Side-chain swaps in a minibinder against Pyrococcus abyssi nicotinamide-nucleotide adenylyltransferase

The site on this enzyme posed a problem of mixed chemistry: aromatic, aliphatic and proline side chains lay among polar and charged groups along a loop and a helix. A binder had to cover the nonpolar surface without stranding polar groups away from water. Binding was never measured, and all structures and outcomes here came from computational prediction.

Target sequence: MIRGLFVGRFQPVHKGHIKALEFVFSQVDEVIIGIGSAQASHTLKNPFTTGERMEMLIRAIEEAGFKKRYYLVPLPDINFNAIWVPYVESMVPKFHVVFTGNSLVAQLFRERGYKVVVQPMFRKDILSATEIRRRMIAGEPWEDLVPKSVVEYIKEIKGVERLRNLATNLESSEKELQAPIRIPEF

Starting 90-residue minibinder: SSGNFPYSLPEAELDSLFDPETGLLDFDKFERALRRAARSLSDSQLYDVAGQVLVEMIRRMKEHGRSPQEIQEAARRGTAIEEEVLREKQ

The binder met the site mainly through helices 3 and 4. Each step applied swaps to the best binder so far, called the baseline. Residues belong to the binder unless assigned to the target.

Step 1. The variant carried Ser1→Asp, Tyr47→Trp and Gly51→Trp; predicted affinity fell far below the baseline. In helix 3, Tyr47 had rested on target Phe80 and Ala82 and hydrogen-bonded to the latter's backbone, while Gly51 had grazed target Phe80 and Ile83. Ser1 had made no stable contact. The variant could not be placed reliably, so crowding by the tryptophans was only a possible cause.

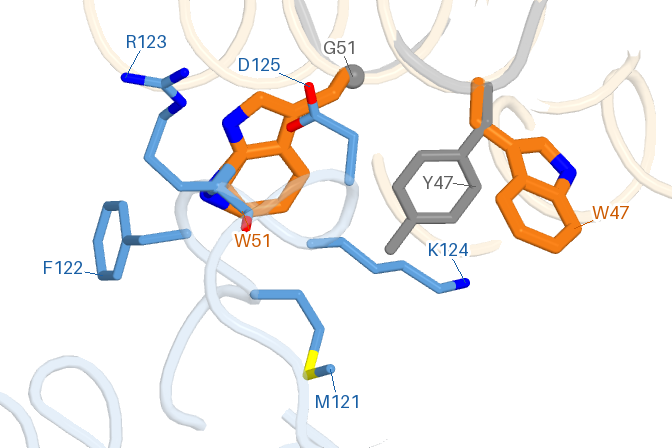
Gly51→Trp and Tyr47→Trp, with the baseline binder superimposed on the variant, showing old side chains in gray, new ones in orange and target Met121 to Asp125 in blue. Only one of the repeated predictions is pictured each time, with dashes for its possible hydrogen bonds; the discussion ignores those that don't recur across predictions.

Step 2. Gln72→Leu and Thr79→Ile kept predicted affinity near the baseline. In helix 4, Leu72 lay against target Pro76 and Tyr87, as glutamine had. Ile79 retained target Phe80 and traded target Asn79 for Ile83. Loss of the hydrogen bond from Glu83 to target Asn79 may have offset this more nonpolar packing. Neither swap was kept.

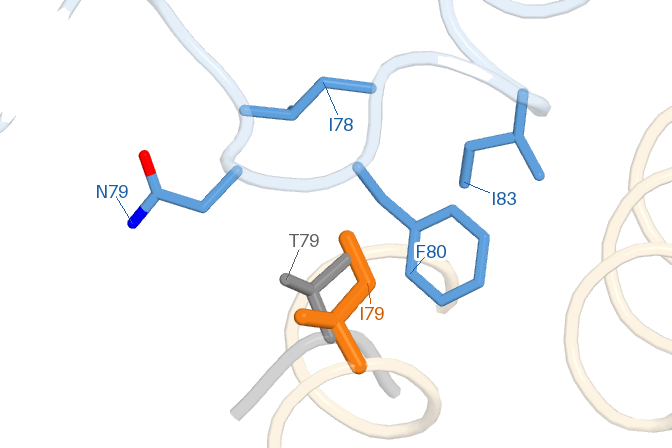
Thr79→Ile with target Ile78, Asn79, Phe80 and Ile83.

Step 3. Benchmarked against the baseline, the Tyr47→Gln and Ile58→Phe variant ranked far lower for predicted binding. No dependable binding geometry emerged. Glutamine removed the ring that had covered target Phe80 and Ala82, and phenylalanine may have been too bulky where Ile58 had met target Ile83 and Pro86.

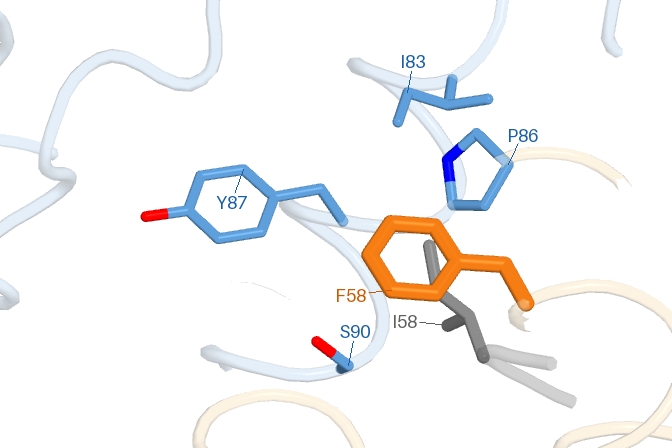
Ile58→Phe with target Ile83, Pro86, Tyr87 and Ser90.

Step 4. With Leu54→Tyr and Ile58→Tyr, the modelled complex seemed far more loosely bound. These aliphatic helix 3 residues had together covered target Phe80, Ile83 and Pro86. Larger, polar-tipped rings perhaps did not fit there, although the variant's position was too uncertain to tell.

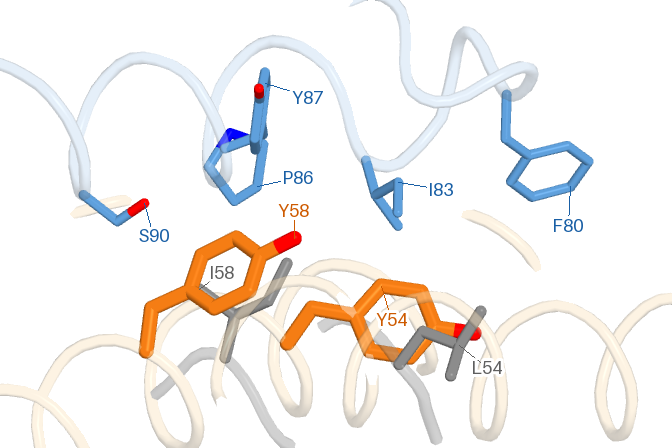
Ile58→Tyr and Leu54→Tyr with target Phe80, Ile83, Pro86, Tyr87 and Ser90.

Step 5. Lys29→Arg, Glu31→Arg, Lys62→Arg and Thr79→Ile were predicted to render the binder less potent at binding than the baseline. Lys62 had only brushed target Glu89, whereas Arg62 hydrogen-bonded to its backbone and reached target Ser90. Ile79 added target Ile78 and Ile83, and both helix 2 swaps stayed off the interface. However, Leu54 lost target Phe80 and Ile71 lost target Ser90, which may have outweighed the additions.

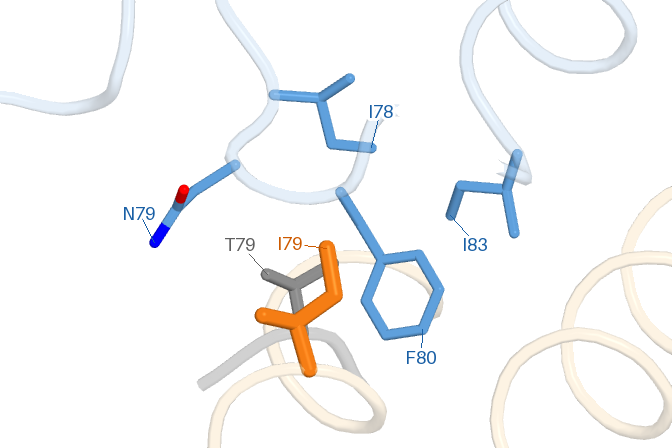
Thr79→Ile beside target Ile78, Asn79, Phe80 and Ile83.

Step 6. Binding was computed for the Lys62→Arg, Arg66→Lys, Thr79→Ile and Glu82→Tyr variant, and the result was a large gain over the baseline. Arg62 lay against target Glu89 and Ser90, Ile79 met target Ile78, Phe80 and Ile83, and loop position 66 remained out of contact. Unlike the glutamate it replaced, Tyr82 reached target Phe80. Because step 5 shared Arg62 and Ile79, this aromatic pairing was a plausible source of the gain, though it was not isolated. All four swaps entered the baseline.

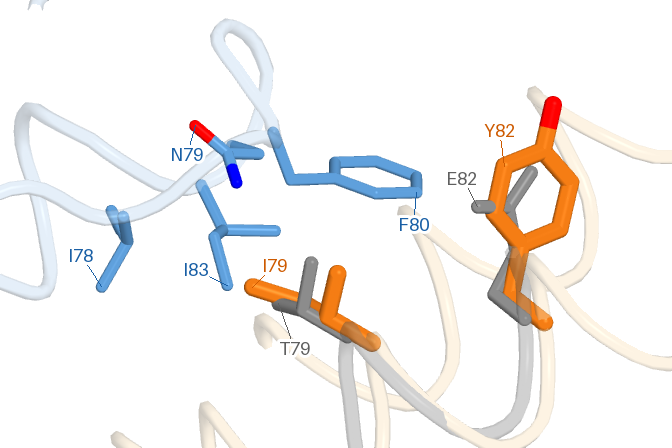
Thr79→Ile and Glu82→Tyr with target Ile78, Asn79, Phe80 and Ile83.

Step 7. The variant carried Arg62→Gln, Gln72→Tyr and Tyr82→Phe; predicted affinity decreased relative to the baseline. Phe82 still touched target Phe80, and Tyr72 added target Ile78. The shorter, neutral Gln62 kept target Ser90 but lost the acidic target Glu89, one possible reason for the decline.

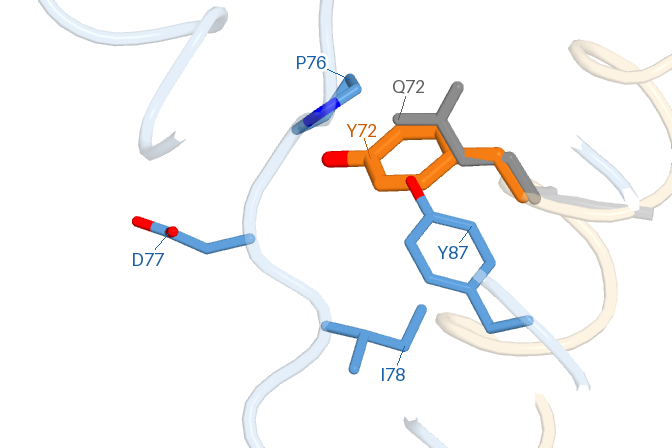
Gln72→Tyr with target Pro76, Asp77, Ile78 and Tyr87.

Step 8. Relative to the baseline, Gly51→Ala and Gln72→Val lowered predicted affinity. Ala51 settled against target Phe80 as Ala50 lost that contact. Val72 kept target Tyr87 but exchanged target Pro76 for Met91, suggesting that valine was too short to reach the loop. The decline came despite a new salt bridge from Arg62 to target Glu89.

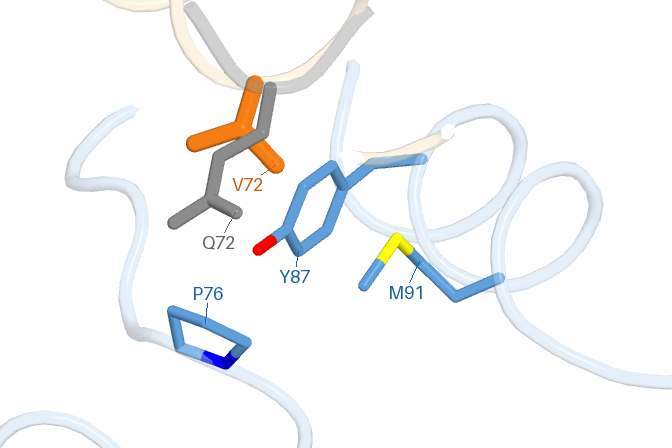
Gln72→Val with target Pro76, Tyr87 and Met91.

Step 9. Benchmarked against the baseline, the Gly51→Ala and Val55→Ile variant ranked about equally for predicted binding. Ala51 again met target Phe80, and Ile55 covered target Ile83 and Pro86 as valine had. This apparent tolerance of alanine pointed to Val72 as the likelier liability in step 8. The baseline was unchanged.

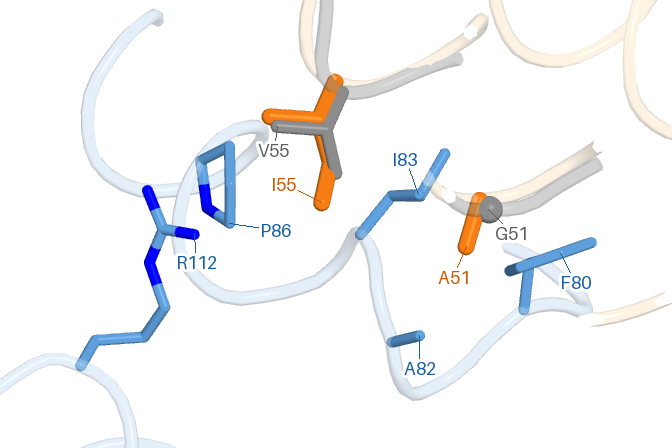
Val55→Ile and Gly51→Ala with target Phe80, Ala82, Ile83, Pro86 and Arg112.

Step 10. With Gly51→Leu and Leu54→Tyr, the modelled complex seemed much more loosely bound. Both original residues had faced target Ile83, and the variant found no well-defined placement. As in steps 1 and 4, extra bulk may have kept helix 3 from seating.

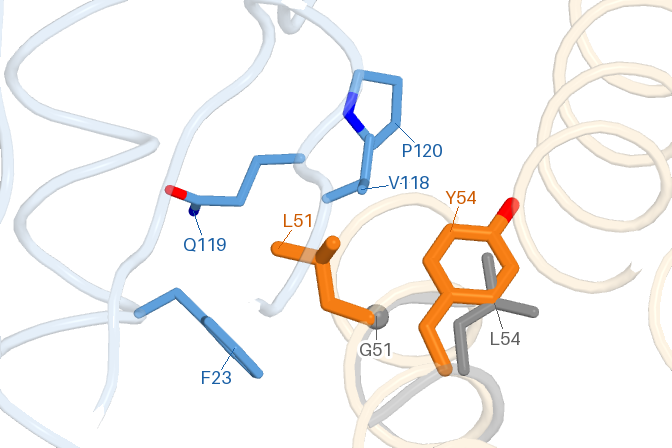
Gly51→Leu and Leu54→Tyr, with the baseline binder superimposed on the variant, beside target Phe23, Val118, Gln119 and Pro120.

Step 11. Tyr47→Glu, Arg62→Lys, Ala75→Leu and Glu88→Arg were predicted to render the binder far less potent at binding. Glu47 kept target Phe80 but lost both the packing and the hydrogen bond with target Ala82, which Phe5 also released. Lys62 lost target Glu89, and position 88 made no stable contact. Ala75 had grazed target Ile83; Leu75 instead met target Tyr87, possibly displacing Ile58, which lost both of those residues.

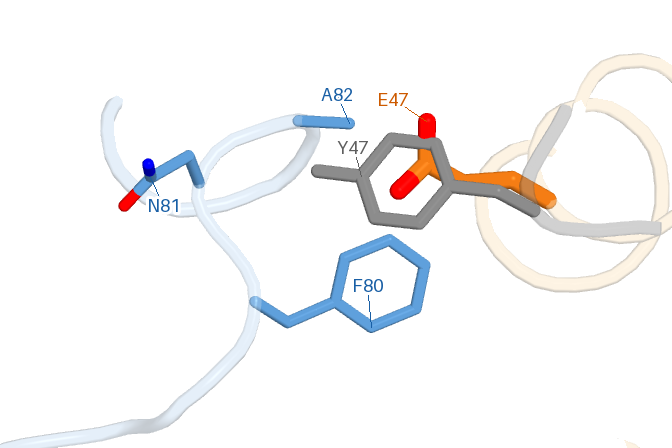
Tyr47→Glu with target Phe80, Asn81 and Ala82.

Step 12. Binding was computed for the Glu31→Arg and Gln72→Leu variant, and the result was a slight gain over the baseline. Position 31 remained off the interface. Leu72 kept glutamine's partners, target Pro76 and Tyr87, whose rings may suit a nonpolar neighbour. Yet Ile58 lost target Tyr87 and Ile71 lost target Ser90, so the contacts did not clearly explain the gain. Both swaps were carried forward.

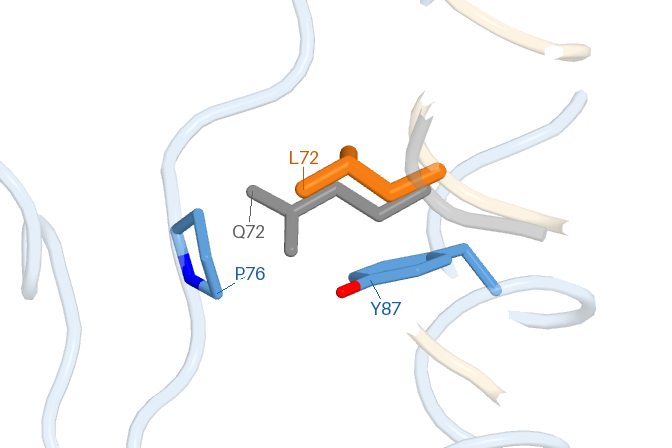
Gln72→Leu with target Pro76 and Tyr87.

Step 13. The variant carried Arg62→Lys and Ile79→Ala; predicted affinity roughly matched the baseline. Arg62 had hydrogen-bonded to the backbone of target Glu89. Lys62 bonded to that of target Pro86 and formed a salt bridge with target Glu89, but approached the like-charged target Arg112. Ala79 only skimmed the target loop, giving up isoleucine's packing against target Phe80 and Ile83. Gains and losses may have cancelled, and neither swap was kept.

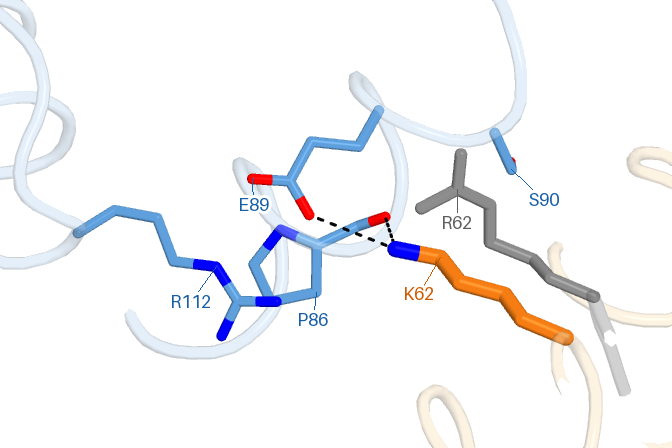
Arg62→Lys with target Pro86, Glu89, Ser90 and Arg112.

Step 14. Relative to the baseline, Tyr47→Glu and Arg62→Lys lowered predicted affinity. Lys62 behaved much as in step 13, making Glu47 the likelier cause. It again lost the packing and backbone hydrogen bond with target Ala82, and it set a charge against the nonpolar target Phe80.

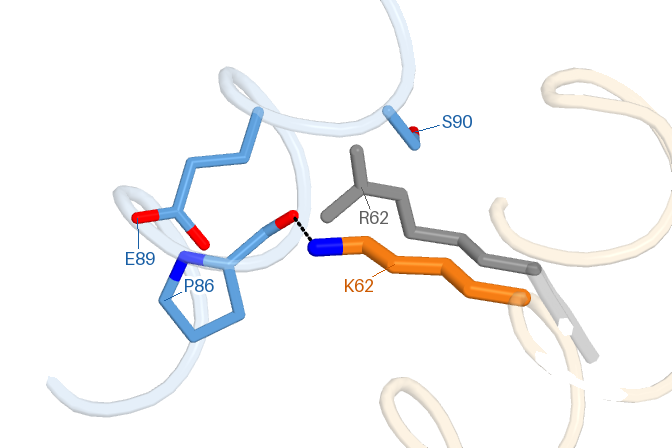
Arg62→Lys with target Pro86, Glu89 and Ser90.

Step 15. Benchmarked against the baseline, the Met57→Gln, Glu63→Gln and Glu73→Gln variant ranked slightly higher for predicted binding. None of these positions touched the target steadily before or after, so any effect was presumably indirect, through reduced negative charge or altered helix packing. Leu54, Ile58 and Ile71 regained target Phe80, Tyr87 and Ser90, respectively. All three swaps were kept.

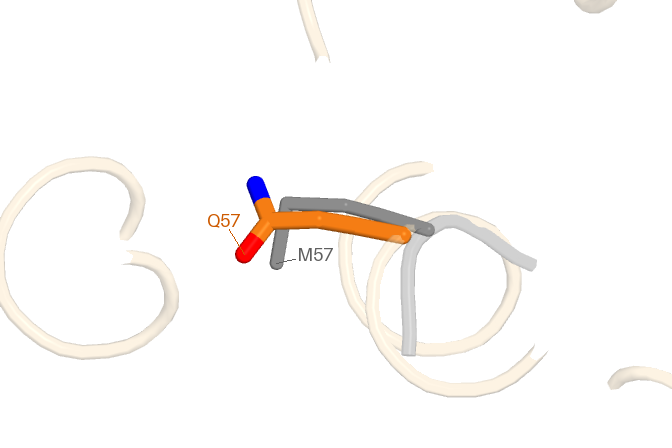
Met57→Gln, with no target residue near enough to be drawn.

The best design combined the swaps of steps 6, 12 and 15. It had a confidently modelled interface and ranked far above the starting design for predicted binding.

Final sequence: SSGNFPYSLPEAELDSLFDPETGLLDFDKFRRALRRAARSLSDSQLYDVAGQVLVEQIRRMRQHGKSPQEILQAARRGIAIYEEVLREKQ

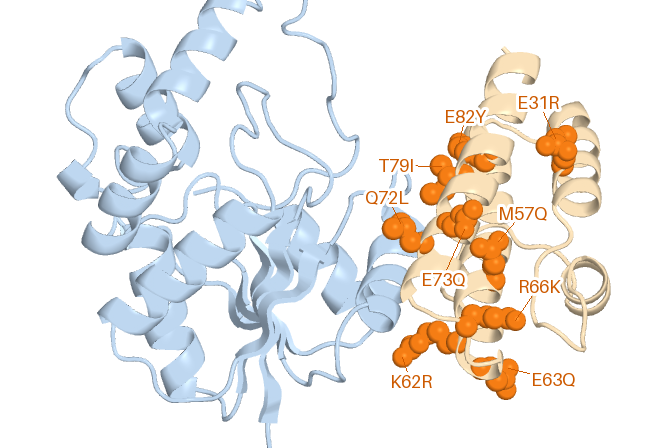
The final complex, with the target pale blue, the binder pale orange and side chains that differ from the start as orange spheres.

Overall, the predictions favored close nonpolar coverage of target Phe80, Ile83, Pro86 and Tyr87. On helix 3, this meant tyrosine at 47 to pack and hydrogen-bond at target Ala82, glycine or alanine at 51, aliphatic side chains at 54, 55 and 58, and a long basic residue at 62 beside target Glu89. On helix 4, the favored combination placed Leu72 against target Pro76 and Tyr87, and Ile79 and Tyr82 against target Phe80, although Ala79 was tolerated alongside Lys62. Swaps were always tested in groups, so individual preferences remained inferences. With that limit, the predictions argued against replacing Tyr47, adding bulk beyond alanine at 51, placing aromatic rings at 54 or 58, and shortening position 72 to valine.